The target here is a bacterial cupin, a member of a family named for its small beta-barrel fold, and the binder is a 76-residue minibinder. All the complexes are computer models, and every binding effect below is a prediction from scoring those modelled interfaces, not a measurement.

Target sequence: MRANLFADIPGVLAEERFDTLVEGSAFRLERIVSTGQATPPGEWLVQSRAEWVAVLAGSAAVRFEDERDESELRPGDWLYIAANRRHRVEWTDVERPTVWLALHFDAADATP
Starting binder: QSFRFLYDPKLSDEETAERIAEAFEGNVSEGQKGHLLKLLRRKASEPRFKRIIELLLERFKNDPEKRAIIEEVKAQ

Structure prediction before any mutation:
């Protein structure tokens, strides 16, 4: 059965929407929909898993604590966020939904 | 803490202006302030936002730094 990452995109949400697409013991693939949400002032996101994340629609800005400038993401742009690297979403597009595709995985087991 | 309120038809111009003023008074990050300014520049030609910009100029009449920021938005 075929599915589409742009199906059923809400125009406005109180909170970001997270939809798990595929999940295993060592990974999770999810779609995220943002409609203007951002990381609260003074807060940093940190996760024990590495993350590969792409913007497929809309736009957003991500800032790493260890970098001076934010990274602006437009459709087709992606970031690799290493495990435990502190980051924040500075803003997400308020004029159209931002659709993210995020893969979370256990990077520490990667080398043969 | 999104800037979606800029698009909320239920907010008065005064309520909208006050939320913008609160953001410039340090309620958001520098990246978020930059995004807010970008949005305001895009909306500056809309009749509703011409009034909101005048409300902000009055709100910051005794704050030269913030007034200058709003004047720059108006000039776009």
């Amino acid at each position: 059965m075929r599915a589409n990452l742009f199906a059923d995109i809400p125009g406005v949400l109180a909170e970001e929407r997270f939809d798990t697409l595929v999940e295993g013991s060592a990974f999770r693939l999810e779609r995220i929909v943002s409609t203007g949400q951002a990381t609260p002032p003074g807060e940093w996101l940190v996760q024990s898993r590495a993350e590969w994340v792409a913007v497929l629609a809309g736009s957003a800005a991500v800032r790493f604590e260890d970098e001076r400038d934010e990274s602006e993401l437009r459709p087709g742009d992606w970031l690799y966020i290493a495990a435990n690297r502190r980051h924040r979403v500075e803003w997400t597009d308020v004029e159209r939904p931002t659709v993210w595709l995020a893969l979370h995985f256990d990077a520490a087991d990667a080398t043969p | 803490q999104s800037f979606r309120f800029l698009y909320d038809p239920k907010l008065s111009d005064e309520e909208t202006a006050e939320r913008i003023a609160e953001a410039f008074e340090g309620n958001v990050s520098e990246g978020q302030k930059g995004h807010l300014l970008k949005l305001l520049r895009r909306k500056a030609s809309e009749p509703r936002f011409k009034r909101i910009i005048e409300l902000l100029l009055e709100r910051f009449k005794n704050d030269p730094e913030k007034r200058a920021i709003i004047e720059e938005v108006k000039a776009q």

The binder sits against the target with its N-terminal loop, a second loop around S29, and its second helix. In the loops, S2 touches target G36, R4 lies against V12 and V94 and hydrogen-bonds to the backbone of V94, Y7 contacts V94 and E95 with a hydrogen bond to E95, and S29 hydrogen-bonds to E90. On the helix, Q32 reaches the backbone of E90, H35 rests on W91, L39 covers V94, and K38 and R42 form salt bridges with E72 and E95. So the target offers a greasy patch (W91, V94) ringed by acids (E72, E90, E95). This design is the first template, and each variant is compared with the best one so far.

### R4W with S29R

Annotation for R4W plus S29R: affinity-reducing, by a large predicted margin. In the template, binder R4 contacts V12 and V94 and bonds to the V94 backbone, while S29 bonds to E90. With both changed, the model no longer places either side chain reliably. Both replacements are much bulkier or differently charged than what they replace, which may be the problem, but the pair can't be separated. The template stays.

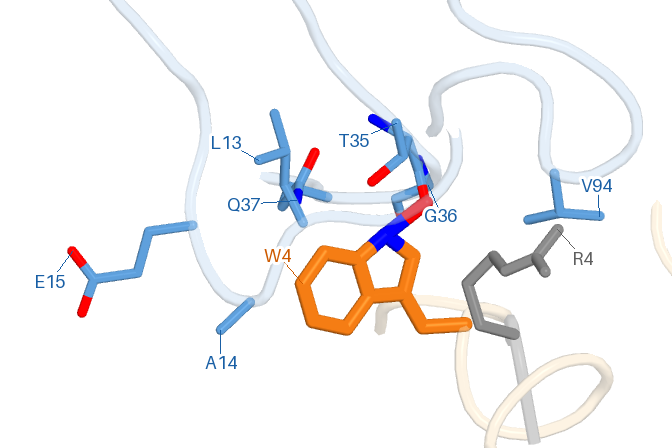
Close-up of R4W near target residues L13, A14, E15, T35, G36, Q37 and V94, with the old side chain gray, the new one orange and the target blue. These views use one predicted model apiece and draw its polar contacts as dashes; the description keeps to bonds found in a majority of the models.

### H35Y

Consider H35Y, in the middle of helix 2. Relative to the template, the binder's predicted affinity for the target is raised, and by a lot. H35 touches only W91. Y35 keeps that contact, adds V94, and hydrogen-bonds to the V94 backbone. A larger aromatic ring with a polar hydroxyl plausibly suits a spot that is greasy but still has a backbone polar group to satisfy. H35Y goes into the template.

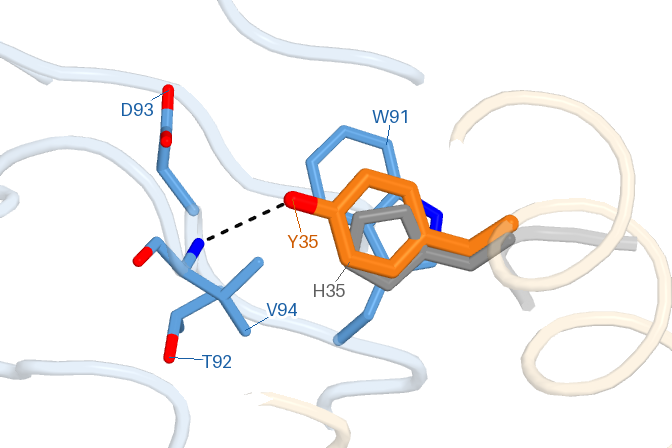
Close-up of H35Y with target residues W91, T92, D93 and V94.

### Y7H

The Y7H variant's affinity probably sinks below the template's. Y7, in the N-terminal loop, contacts V94 and E95 and hydrogen-bonds to E95. H7 still touches both but loses that bond. Elsewhere, Q32 loses its bond to the E90 backbone, while N27 gains contact with P41. The lost polar contacts likely outweigh the gain. Y7 stays.

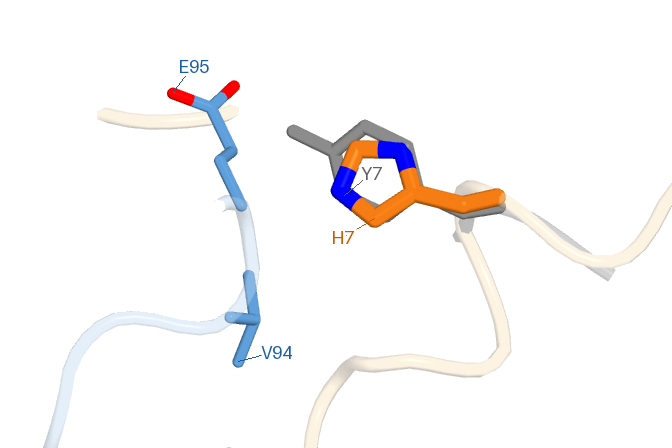
Close-up of Y7H with target residues V94 and E95.

### S29T with R42K

In silico, S29T together with R42K should raise affinity for the target. T29 keeps the serine's hydrogen bond to E90 and also touches P41, where its extra methyl may help. K42 keeps the salt bridge to E95 and now packs against that residue as well. Both mutations preserve the original chemistry, but nothing here says which one matters more. The template takes both.

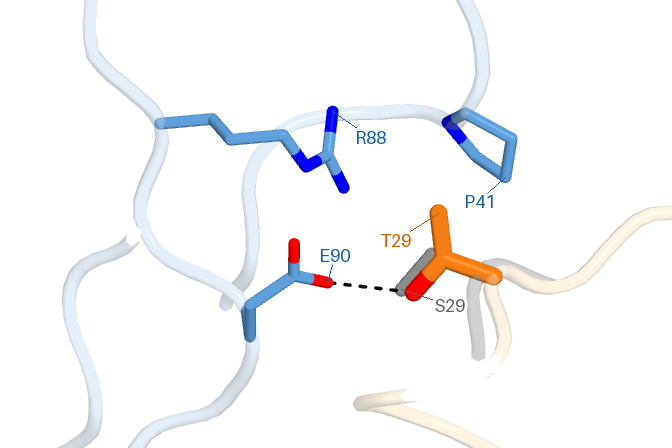
Close-up of S29T with target residues P41, R88 and E90.

### R4Y with Y7F

Note: R4Y combined with Y7F is expected to weaken the complex with the target. Y4 still lies on V12 and V94, but the arginine's bond to the V94 backbone is gone. F7 keeps the same contacts with V94 and E95 that Y7 makes in this template. The lost bond at position 4 is the visible difference, so it is the likelier reason, though the two mutations were only tested together. Neither is kept.

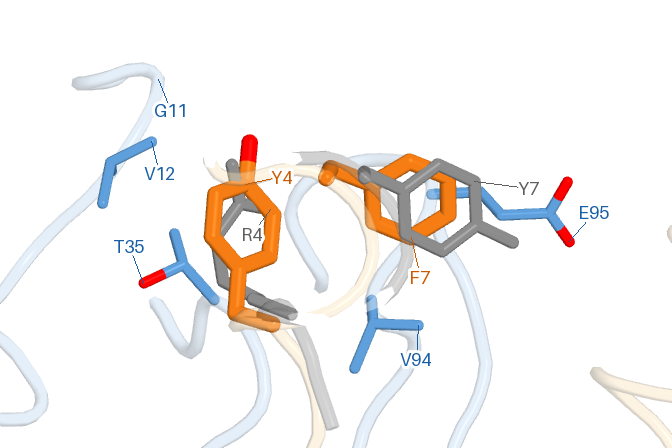
Close-up of R4Y and Y7F with target residues G11, V12, T35, V94 and E95.

### Y35F

Annotation for Y35F: affinity-reducing, as predicted. This one is informative because it removes just the hydroxyl. F35 still packs against W91 and V94, but the hydrogen bond to the V94 backbone disappears. S2 picks up a bond to the G36 backbone, which evidently doesn't compensate in the model. The inference is that the hydroxyl contributes alongside the ring. Y35 stays.

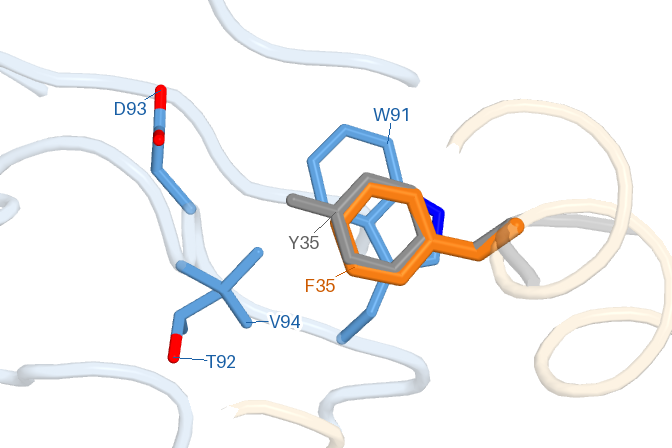
Close-up of Y35F with target residues W91, T92, D93 and V94.

### Y35R

Consider Y35R. Relative to the template, the binder's predicted affinity for the target is lowered, and heavily. Y35's contacts with W91 and V94 and its backbone bond are all replaced by a side chain the model can't position with confidence. Arginine is long and charged, and this probably fits poorly where an aromatic ring sat on greasy residues. The template is unchanged.

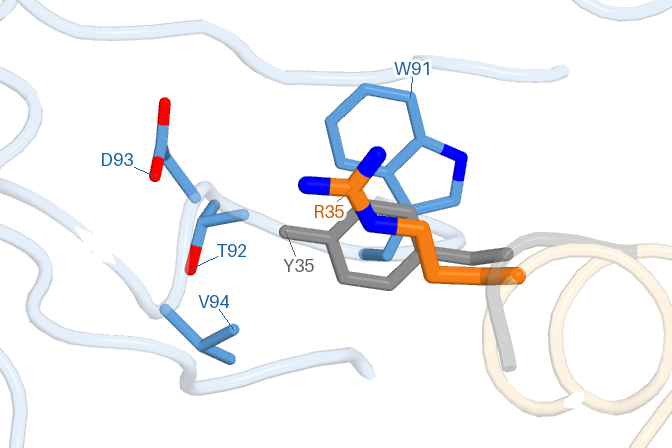
Close-up of Y35R with target residues W91, T92, D93 and V94.

### F3E, R4K and L39K

The affinity of the variant carrying F3E, R4K and L39K probably sinks far below the template's. F3 makes only marginal contact with V94, R4 touches V12 and V94 and bonds to the V94 backbone, and L39 covers V94 from the helix. None of the three replacements settles into a dependable position. Putting charge in place of two greasy side chains near V94 is a plausible cause, but three simultaneous mutations can't be untangled. None is carried forward.

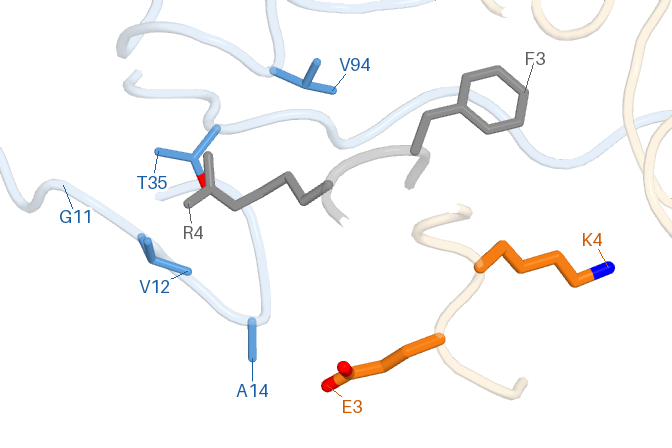
Close-up of R4K and F3E, laid onto the earlier design's pose, with target residues G11, V12, A14, T35 and V94.

### Y35E

In silico, Y35E should lower affinity for the target, again by a large margin. The tyrosine's contacts with W91 and V94 and its bond to the V94 backbone give way to a glutamate with no trustworthy placement. A negative charge likely suits this greasy patch badly, particularly with E90 and E95 among the target's interface residues. Y35 remains.

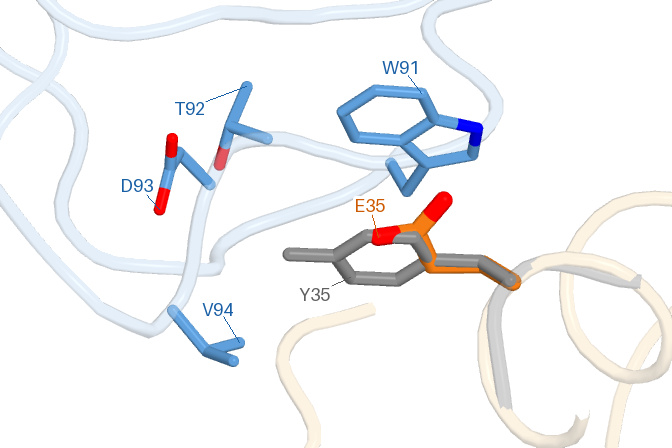
Close-up of Y35E, laid onto the earlier design's pose, with target residues W91, T92, D93 and V94.

### N27T

Note: N27T is expected to leave the complex with the target essentially unchanged. N27, in the loop before helix 2, rests on P41, whereas T27 makes only marginal contact with it. Since the prediction hardly moves, that contact seems to be worth little. The template keeps N27.

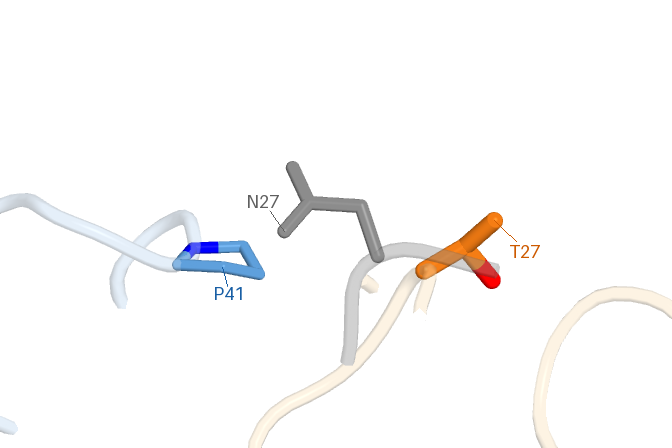
Close-up of N27T with target residue P41.

### N27W

Annotation for N27W: affinity-reducing, as predicted. W27, like T27 before it, only grazes P41. Losing that contact therefore doesn't explain the drop, because threonine lost it at almost no cost. Tryptophan's bulk is a possible culprit, but the contacts don't show how. N27 stays.

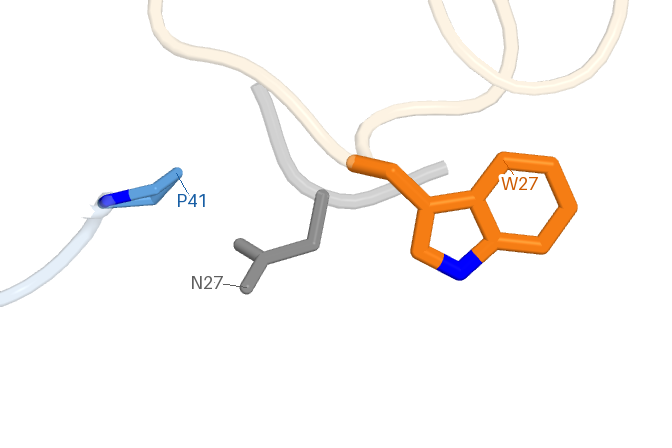
Close-up of N27W with target residue P41.

### S2N, V28M and L39Y

Consider S2N, V28M and L39Y together. Relative to the template, the binder's predicted affinity for the target is raised. N2 shifts from G36 to Q37. M28, like V28, makes only slight contact with P41. Y39 keeps L39's contact with V94 and adds E95, including a hydrogen bond. Nearby, Q1 pairs backbone to backbone with A38 and touches P41, and F3 does the same kind of pairing with G36. There are losses too: R4 no longer touches V94, and K38 drops its salt bridge to E72. The new contacts plausibly outweigh these, but credit can't be divided among the three mutations. All of them enter the template.

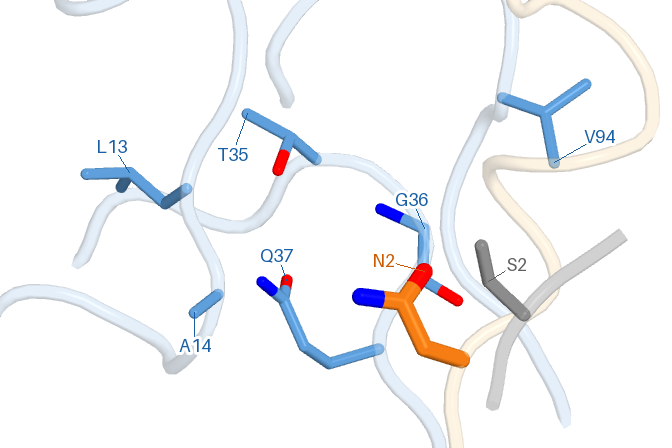
Close-up of S2N with target residues L13, A14, T35, G36, Q37 and V94.

### Y35G

The Y35G variant's affinity probably sinks far below the template's. Glycine has no side chain to cover W91 and V94 or to bond to the V94 backbone, and the model loses confidence in the placement. Glycine also tends to destabilize helices, which may add to the damage. Y35 is retained.

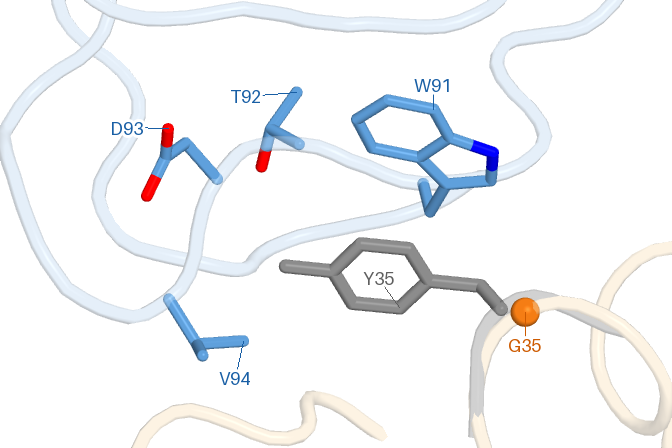
Close-up of Y35G, laid onto the earlier design's pose, with target residues W91, T92, D93 and V94.

### Q32I with Y35F

In silico, Q32I plus Y35F should lower affinity for the target, and by a lot. Q32 now bonds to the backbones of both T39 and E90, and isoleucine's side chain can't form hydrogen bonds. F35 again lacks the hydroxyl. Y35F alone was predicted to be less damaging, which hints that Q32I adds harm, though that test used an earlier template. Neither position is modelled confidently, and neither mutation is kept.

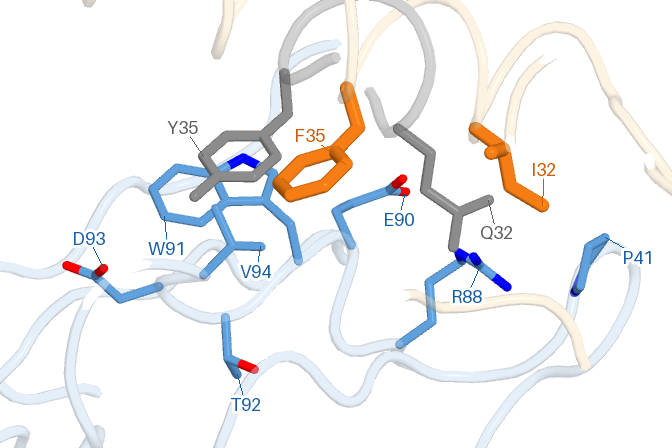
Close-up of Y35F and Q32I with target residues P41, R88, E90, W91, T92, D93 and V94.

### N2S, T29G and Y35R

Note: N2S, T29G and Y35R together are expected to weaken the complex with the target severely. The template's N2 contact with Q37, T29's contacts with P41 and E90, and Y35's with W91 and V94 all lose a reliable pose. Y35R alone was already predicted to be very damaging, so it may account for much of this. What the other two add can't be told. The template stands.

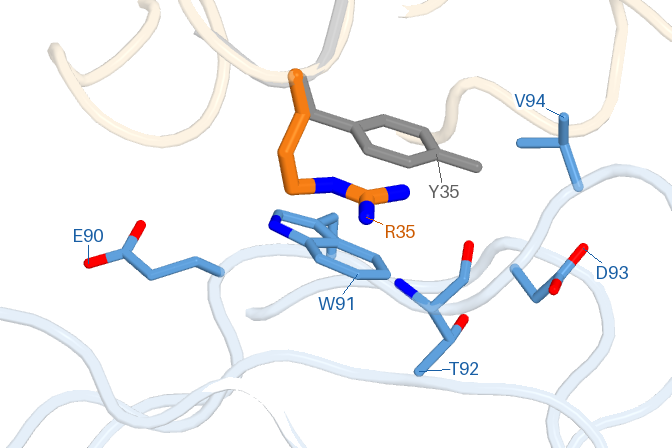
Close-up of Y35R, laid onto the earlier design's pose, with target residues E90, W91, T92, D93 and V94.

### L6F with Y7F

Annotation for L6F plus Y7F: affinity-reducing, as predicted. L6 sits on V94 and Y7 on V94 and E95, but neither phenylalanine holds a steady contact with the target. Y39 also loses its bond to E95. F3 gains W91 and V94, and R4 gains a bond to the T35 backbone, apparently without making up the difference. The larger ring at position 6 may disturb the packing, but the pair isn't separable. Both original residues stay.

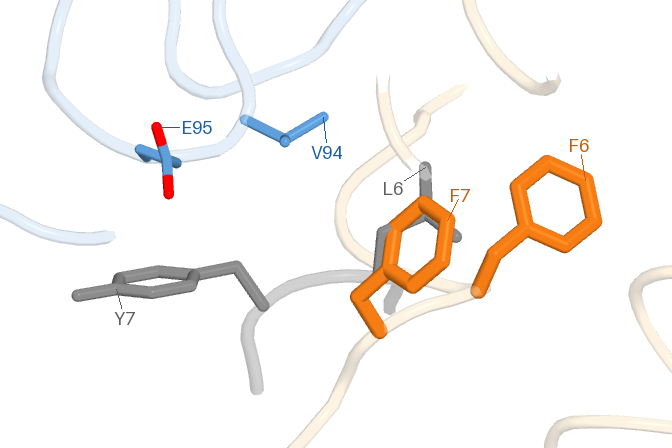
Close-up of Y7F and L6F with target residues V94 and E95.

### The best design

The best design is the template that came out of the S2N, V28M and L39Y variant. It differs from the start by S2N, V28M, S29T, H35Y, L39Y and R42K, and its predicted affinity is far better than the starting design's.

Final binder: QNFRFLYDPKLSDEETAERIAEAFEGNMTEGQKGYLLKYLRKKASEPRFKRIIELLLERFKNDPEKRAIIEEVKAQ

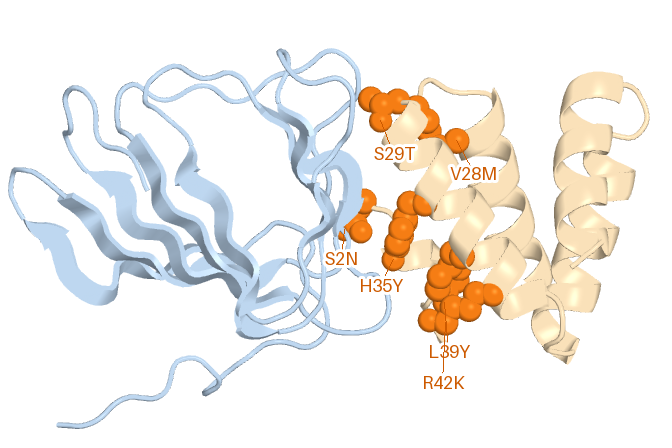
The whole final complex, with the target pale blue, the binder pale orange, and side chains that differ from the start shown as orange spheres.

### What this target wants

The predictions favor an aromatic residue with a hydroxyl at position 35, facing W91 and V94. Tyrosine beats histidine and phenylalanine there, and arginine, glutamate and glycine all look very costly. This is the best-supported lesson, because each was tested alone.

Around that center, position 7 favors tyrosine over histidine; phenylalanine appeared only in losing pairs. Position 39 seems to accept tyrosine, which can cover V94 and reach E95, while lysine appeared only in a losing triple. Arginine looks like the safe choice at position 4, and leucine at position 6, though their alternatives were always tested in company.

Toward the target's acids, keep a small hydroxyl residue at 29 for E90, a polar glutamine at 32 for the backbones of T39 and E90, and a positive charge at 42 for E95. The support for 29 and 32 comes from combined mutations, so hold it loosely. Position 27 tolerates a small change but not tryptophan. Above all, avoid putting charge onto the W91 and V94 patch, or giving up hydrogen bonds there just to add grease.